Engineer: The surface our binder covers lies on a peptidylprolyl isomerase from an unclassified Catenovulum. It is a patch of phenylalanine, valine, leucine and methionine, bordered by lysines and an arginine.

The target sequence is MVLYAGAKKSTKPQYATVQHILSRNPDRIAEAQKQLEKGAKFEMLARKYSNCPSAKKGGDLGEFKRGVMVKPFENAVFNGKIGEIVGPIKTKFGYHLIKINFLR

The starting design, a helical minibinder of 87 residues, is EENIYKLLGKEFKEELKKQDPEFKKNAKENFKEMMEEEPFGAIVMYFPFLGNPKAMKILSKMSKKQRKELVKEFKKNYKEIIKILSQ

Predicted complex (target, then binder):
Amino acid sequence: MVLYAGAKKSTKPQYATVQHILSRNPDRIAEAQKQLEKGAKFEMLARKYSNCPSAKKGGDLGEFKRGVMVKPFENAVFNGKIGEIVGPIKTKFGYHLIKINFLR
Amino acid sequence: EENIYKLLGKEFKEELKKQDPEFKKNAKENFKEMMEEEPFGAIVMYFPFLGNPKAMKILSKMSKKQRKELVKEFKKNYKEIIKILSQ
Repeated sequence: MVLYAGAKKSTKPQYATVQHILSRNPDRIAEAQKQLEKGAKFEMLARKYSNCPSAKKGGDLGEFKRGVMVKPFENAVFNGKIGEIVGPIKTKFGYHLIKINFLR
Repeated sequence: EENIYKLLGKEFKEELKKQDPEFKKNAKENFKEMMEEEPFGAIVMYFPFLGNPKAMKILSKMSKKQRKELVKEFKKNYKEIIKILSQ
């Protein structure tokens, strides 16, 4: 592979918009994940299974900049792809399923 | 006249009071440790109105210096936050 010198421009995303489902109970996360595989809407599963206050908004966390969230969450989001559901991701808050809606 | 750090601290405490007891119990166990390890990230993740676009925008725009000031404000409120989490 050939890389041209001095023309490299940062394309690393700096902002993300995500939804998440959070529970300290891994069985609830596993059930939500099973329902996602069956085609259930992420927003409905967040309302049903998530223990985060964002559950009432379908798990929507709004837009945030790289460097804002705790590292395991941030790494999962910014190493992922738009449209991907990543997880379960373990943080000190519990287990997360994260839907990556936008990276810019 | 309150500055943005005191306003966010006040809003954090008021929203935290509204959370159910199980959320508060679990947060109490981890809040102390997280404030030592990743204090700004802990404040963001314990912000009880996650999904508030205005709050997230404010937090995302903070400079390194502003983040230190927010952390300092939350550390001043540490005992009160723990008291809320114990209720």

How do they meet?

Analyst: All structures and binding changes here are computational predictions, not observations. The binder's third helix lays Phe40, Val44, Met45 and Tyr46 across the target's Val68, Met69, Val70 and Phe93. Its second helix faces target Arg24 and Lys92, while binder Glu38, Ser60 and Arg67 hydrogen-bond to the target's backbone.

Engineer: With that as the baseline, what comes of changing the binder's tyrosine 46 to isoleucine?

Analyst: Predicted binding is essentially unchanged. Tyr46 rests against target Phe93, whereas isoleucine finds no lasting partner, and binder Gln19 picks up target Pro53. The aromatic contact seems dispensable or compensated for. The baseline stays.

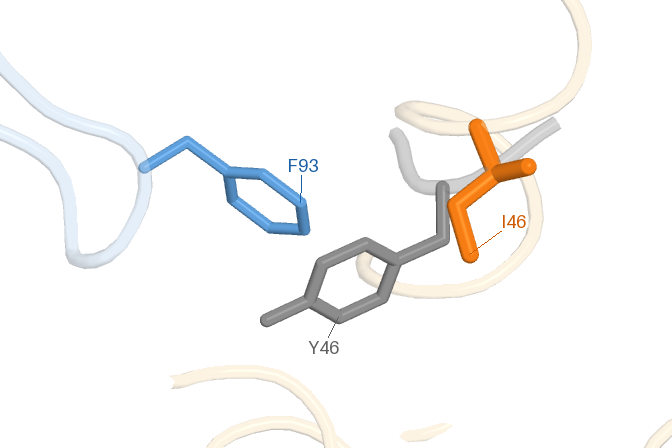
Tyrosine 46 to isoleucine beside target Phe93, with the old side chain gray, the new one orange and the target blue. Dashes in these pictures mark polar contacts in a single prediction; a bond that most other predictions lack is treated as absent in the text.

Engineer: What about phenylalanine 23 to methionine, glutamate 38 to methionine and valine 44 to alanine together?

Analyst: That candidate is much less likely to bind, by the model, which cannot place it reliably. In the baseline, loop residue Glu38 lies against target Val70 and hydrogen-bonds to the Lys71 backbone, Val44 covers target Val68 and Met69, and Phe23 grazes target Asn51. Losing the hydrogen bond or the nonpolar cover could matter, but the changes can't be separated.

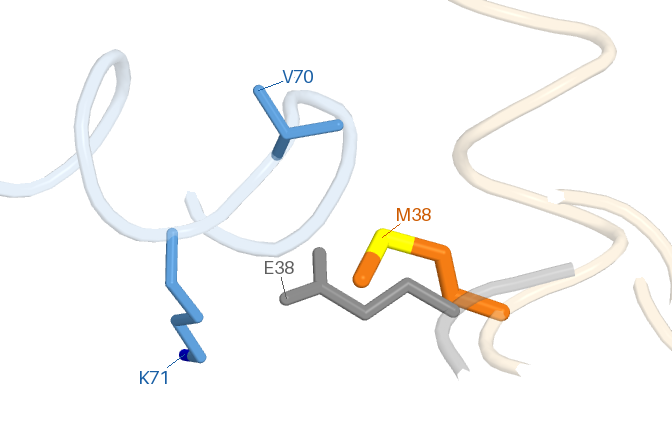
Glutamate 38 to methionine, with target Val70 and Lys71.

Engineer: And asparagine 26 to aspartate, phenylalanine 49 to methionine and serine 60 to glutamine, in the second, third and fourth helices?

Analyst: These are predicted to strengthen binding greatly, and they become the baseline. Phe49 has no stable contact, but in a shifted pose Met49 nestles against target His20, Cys52 and Phe93, and its backbone hydrogen-bonds to that of target Ser54. A flexible chain may fit where a rigid ring cannot. Asp26 turns a hydrogen bond with target Arg24 into a salt bridge, and Gln60 keeps serine's bond to the target's Lys65 backbone. The credit belongs to the set.

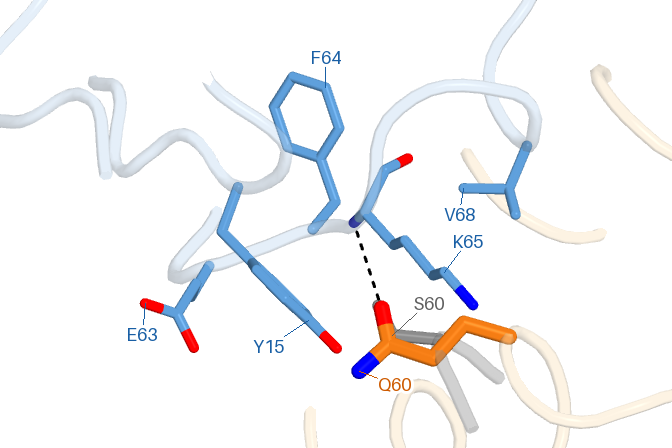
Serine 60 to glutamine, near target Glu63, Phe64, Lys65 and Val68.

Engineer: How do asparagine 30 to isoleucine, valine 44 to leucine and tyrosine 46 to arginine fare?

Analyst: Predicted binding is sharply reduced. Ile30 touches target Phe93 but cannot make asparagine's hydrogen bond to the target's Lys92 backbone. Leu44 and Arg46 keep their predecessors' partners, target Val68 and Phe93. Salt bridges to target Arg24 and Lys92 also disappear, so the second helix's polar contacts may be part of the cost.

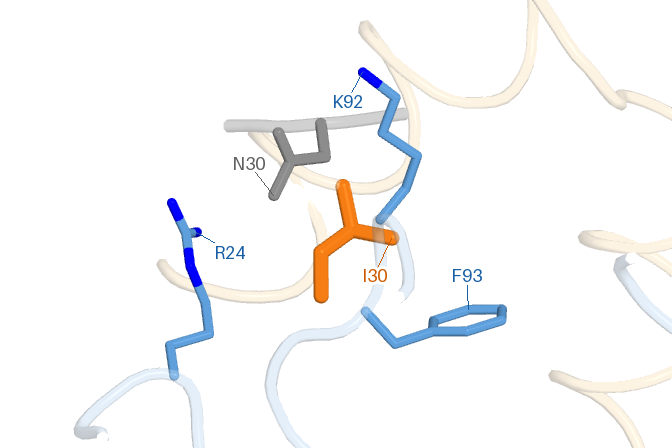
Asparagine 30 to isoleucine, with target Arg24, Lys92 and Phe93.

Engineer: Suppose the only change is methionine 34 to alanine, in the second helix.

Analyst: It is expected to make little difference, so the baseline stands. Met34 leans on target Lys92 and Phe93, which alanine scarcely reaches. Binder Asn30 trades its hydrogen bond for contact with that phenylalanine, and binder Glu33 loses its salt bridge to the lysine. Apparently this region tolerates some rearrangement.

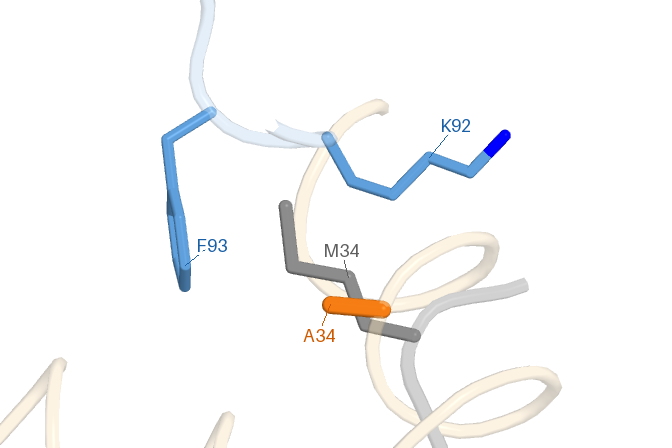
Methionine 34 to alanine, beside target Lys92 and Phe93.

Engineer: What if methionine 34 to alanine comes with asparagine 30 to serine and glutamate 33 to aspartate?

Analyst: That combination is expected to help, and it is carried forward. Ser30 and Asp33 give up the hydrogen bond and salt bridge to target Lys92, while Ala34 sits against target Phe93 and binder Glu37 settles against the lysine. Binder Asp26 also loses its salt bridge, and Met49 its contact with target Phe93. Shorter side chains might let the helix seat more comfortably, though the contacts don't clearly explain the gain.

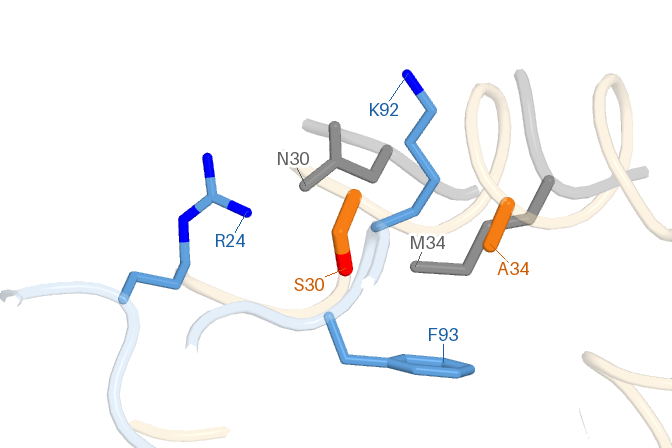
Methionine 34 to alanine and asparagine 30 to serine, with target Arg24, Lys92 and Phe93.

Engineer: Take glutamate 29 to leucine, glycine 41 to aspartate and leucine 50 to tyrosine.

Analyst: They are predicted to weaken binding severely, and no dependable bound arrangement emerges. In the baseline, Glu29 touches target Arg24, Leu50 skims target Pro53, and Gly41, in the third helix, lies just off target Val68, Met69 and Val70. Aspartate there would push bulk and charge toward a nonpolar surface, a plausible but unisolated cause.

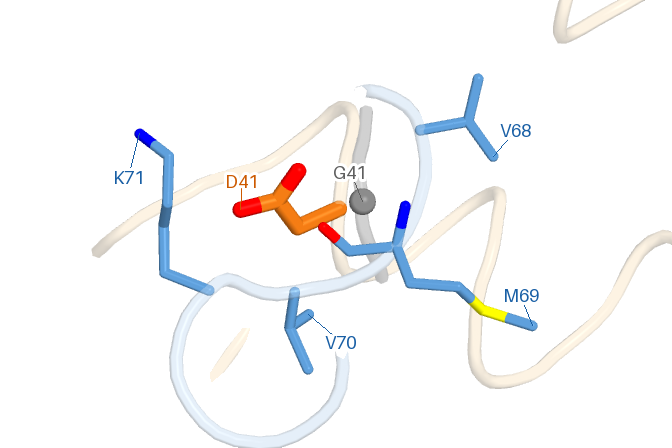
Glycine 41 to aspartate, laid onto the earlier design's pose near target Val68, Met69, Val70 and Lys71.

Engineer: What happens with glutamate 29 to serine, alanine 34 to methionine and glutamine 60 to lysine?

Analyst: Predicted binding falls steeply. Lys60 forms a salt bridge with target Glu63 but gives up glutamine's contacts with target Phe64 and Lys65, including the backbone hydrogen bond. Binder Arg67 loses its bond to target Gly67, and Ser29 hardly reaches target Arg24. Met34 spreads over target Val70, Lys92 and Phe93, yet the new contacts seem not to repay the losses.

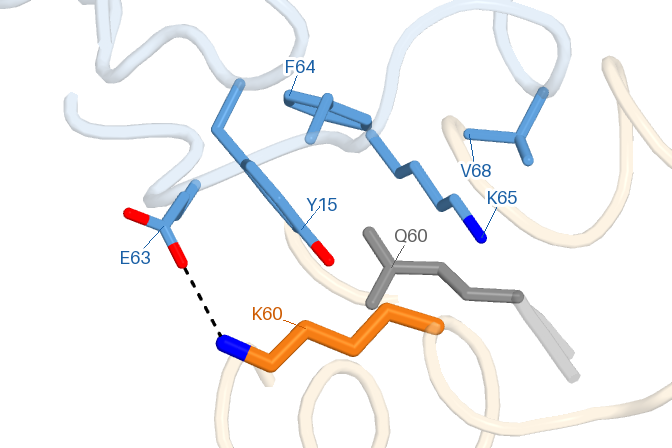
Glutamine 60 to lysine, near target Glu63, Phe64 and Lys65.

Engineer: And glutamate 73 to valine, in the binder's fifth helix?

Analyst: This change is expected to hurt. Neither side chain has a persistent contact with the target, and elsewhere binder Met49 and Gly51 actually gain contacts, so the interface doesn't explain the result. Valine's poorer fit to helices is one possibility.

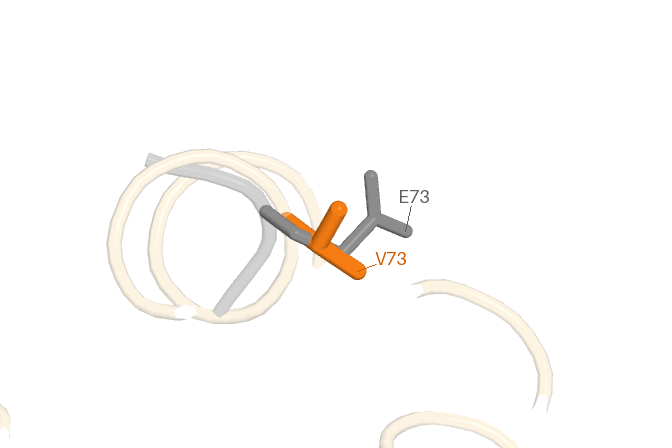
Glutamate 73 to valine, with no target residue close enough to draw.

Engineer: How about leucine 50 to phenylalanine, in the third helix?

Analyst: By the model, binding becomes far less likely. The ring presses on target Pro53, which leucine only brushes. However, binder Glu38, Phe40 and Met45 lose their packing against target Lys71, Val68 and Met69 respectively, although Val44 and Met45 find other partners. The larger group may improve its own contact while unsettling the rest.

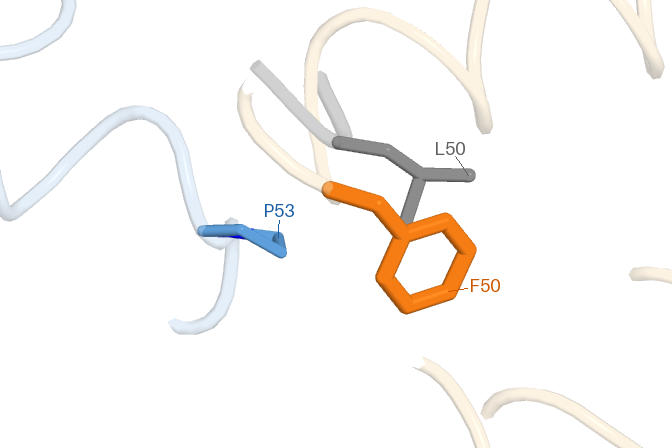
Leucine 50 to phenylalanine, beside target Pro53.

Engineer: What of phenylalanine 23 to tyrosine, phenylalanine 40 to leucine and tyrosine 46 to leucine?

Analyst: Predicted binding is greatly reduced. Phe23, in the second helix, covers target Cys52 and Pro53 in this baseline, while tyrosine keeps only the proline. Leu40 largely loses the ring's contact with target Val68, and Leu46 still meets target Phe93. Binder Arg67 also loses its hydrogen bond. Thinner packing at separate sites may add up.

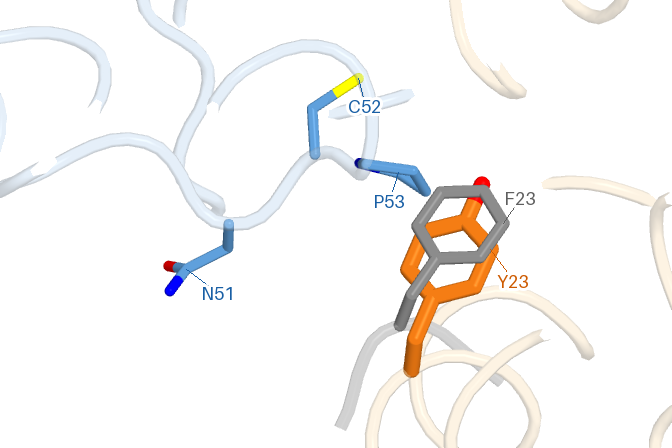
Phenylalanine 23 to tyrosine, with target Asn51, Cys52 and Pro53.

Engineer: Consider glutamate 37 to aspartate, glutamate 38 to tryptophan and alanine 42 to isoleucine.

Analyst: Together they are expected to hurt badly. Asp37 gains a salt bridge to target Lys92, and Ile42 reaches target Val70 and Phe93 more fully than alanine. But Trp38 has no settled contact, so glutamate's hold on target Val70 and the Lys71 backbone is gone. That loss may outweigh the gains, or isoleucine may crowd the third helix.

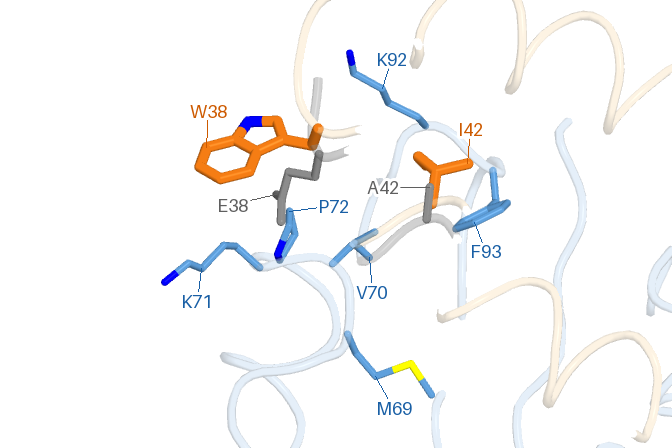
Glutamate 38 to tryptophan and alanine 42 to isoleucine, near target Val70, Lys71, Lys92 and Phe93.

Engineer: What does methionine 45 to glutamate do in the third helix?

Analyst: It is predicted to weaken binding drastically, leaving no trustworthy placement on the target. Met45 sits among target Met69, Phe73 and Phe93. A carboxylate there would have to shed water with no charged partner in that cluster, which probably explains why this change alone costs so much.

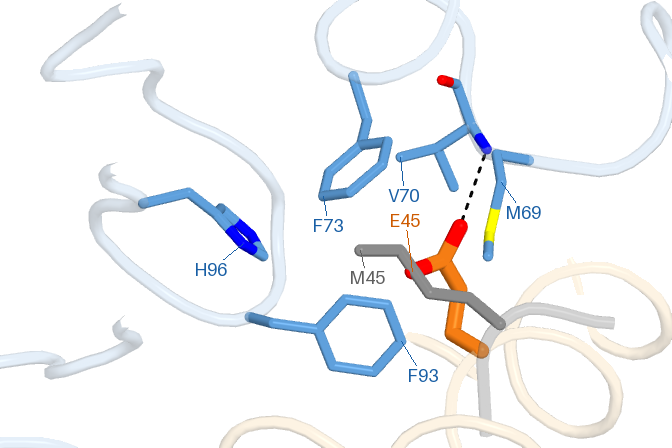
Methionine 45 to glutamate, among target Met69, Val70, Phe73, Phe93 and His96.

Engineer: And glycine 51 to aspartate, in the loop after that helix?

Analyst: The model makes this candidate much less likely to bind. Aspartate forms a salt bridge with target Lys57, which glycine only grazes, and the second helix gains contacts. Yet binder Glu38, Met45 and Met49 lose packing against target Lys71, Met69 and His20 respectively. Glycine may permit a loop shape that keeps those residues seated.

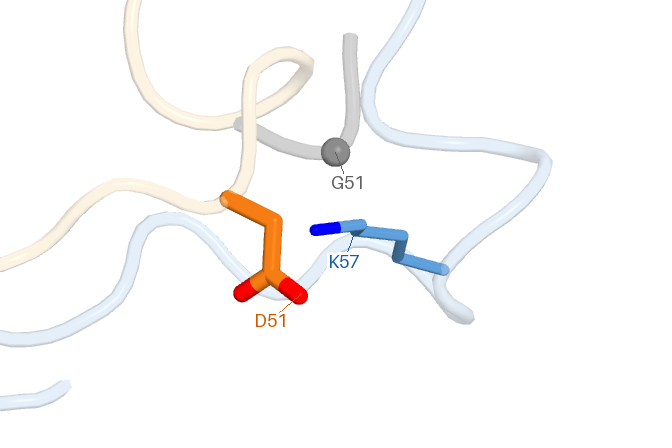
Glycine 51 to aspartate beside target Lys57, with the old binder laid onto the new pose.

Engineer: How does valine 44 to tryptophan compare with the baseline?

Analyst: Predicted binding is reduced. From the third helix, valine touches target Val68, and tryptophan extends to target Phe64 and Met69 as well. Meanwhile binder Met56 loses that phenylalanine, and Ala34 swaps target Phe93 for Lys92. The bulky ring may displace neighbours, so that covering more surface brings no advantage.

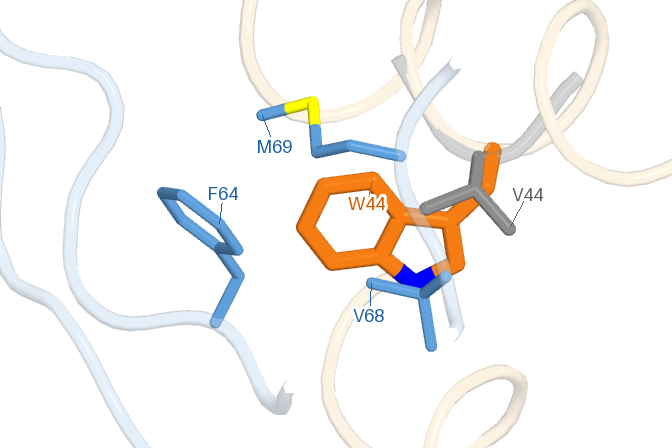
Valine 44 to tryptophan, with target Phe64, Val68 and Met69.

Engineer: What about glutamate 22 to aspartate, alanine 34 to arginine and glutamate 38 to aspartate?

Analyst: These are expected to hurt greatly, and the model finds no convincing complex. In the baseline, Glu22 is at the fringe of target Asn51 and Ala34 lies against target Phe93. Arginine could crowd that ring, and Asp38 may be too short for glutamate's hydrogen bond to the target's Lys71 backbone. Both ideas rest on the old contacts alone.

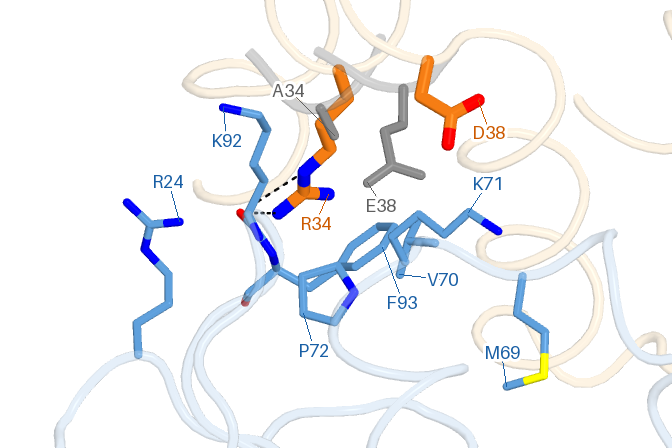
Alanine 34 to arginine and glutamate 38 to aspartate, near target Val70, Lys71, Lys92 and Phe93.

Engineer: And aspartate 33 to leucine, phenylalanine 40 to leucine and methionine 56 to leucine?

Analyst: Binding is predicted to weaken substantially. Leu33 meets target Lys92 more fully than aspartate, and Leu56, in the fourth helix, retains target Phe64. Leu40 again withdraws from target Val68, and binder Arg67 again loses target Gly67. The repetition casts suspicion on Leu40, though it never appears alone.

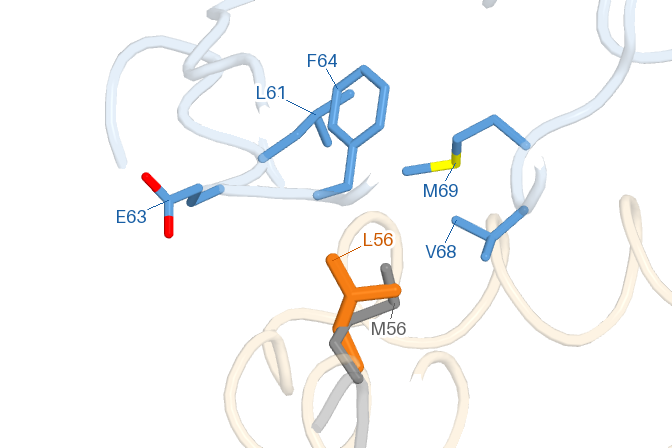
Methionine 56 to leucine, near target Leu61, Glu63 and Phe64.

Engineer: What comes of proline 48 to alanine, in the third helix?

Analyst: Predicted binding is greatly improved, making this the baseline. Both side chains touch target Leu61, and the differences lie elsewhere. Binder Glu22 and Phe23 gain backbone hydrogen bonds to target Asn51, while Met56 leaves target Phe64. Removing proline's backbone constraint may let the helices settle differently, bringing the second closer to that target loop.

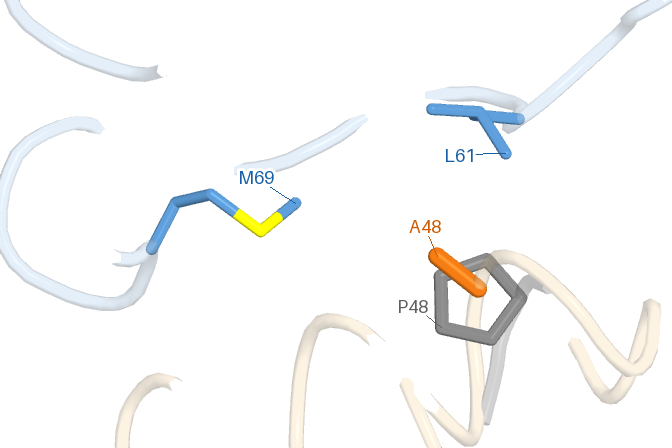
Proline 48 to alanine, with target Leu61 and Met69.

Engineer: Which design is best overall?

Analyst: That one, with a confidently modelled interface and predicted binding far better than at the start. It carries Asp26, Ser30, Asp33, Ala34, Ala48, Met49 and Gln60.

Its sequence is EENIYKLLGKEFKEELKKQDPEFKKDAKESFKDAMEEEPFGAIVMYFAMLGNPKAMKILQKMSKKQRKELVKEFKKNYKEIIKILSQ

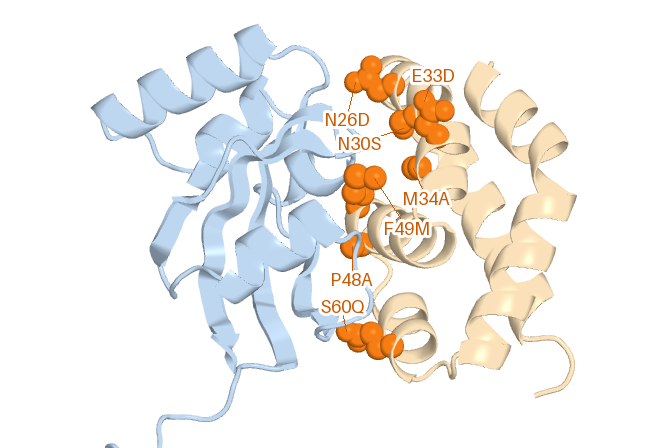
The whole final complex, with the target pale blue, the binder pale orange and side chains that differ from the start as orange spheres.

Engineer: So what does this target want from a binder?

Analyst: The predictions favor a closely fitted, nonpolar third helix. Binder Met45 sits among target Met69, Phe73 and Phe93, flexible Met49 reaches target His20 and Cys52, and aromatic Phe40 and compact Val44 cover target Val68. Alanine is preferred to proline at binder position 48, while position 46 accepts isoleucine in the starting design.

Around that core, they favor long polar side chains that reach the target's backbone: binder Glu38 to target Lys71, Gln60 to target Lys65 and Arg67 to target Gly67. The second helix does best with Phe23 against target Cys52 and Pro53, Asp26 beside target Arg24, and short residues at 30, 33 and 34, though these preferences come from grouped changes.

On the binder, they disfavor negative charge at 45, aspartate for Gly51, large rings at 44 or 50, and valine at 73. Every candidate replacing Glu38 or Phe40 also fares poorly, always alongside other changes. In these predictions, a new salt bridge or a broader contact seldom pays when the existing core packing or backbone hydrogen bonds are disturbed.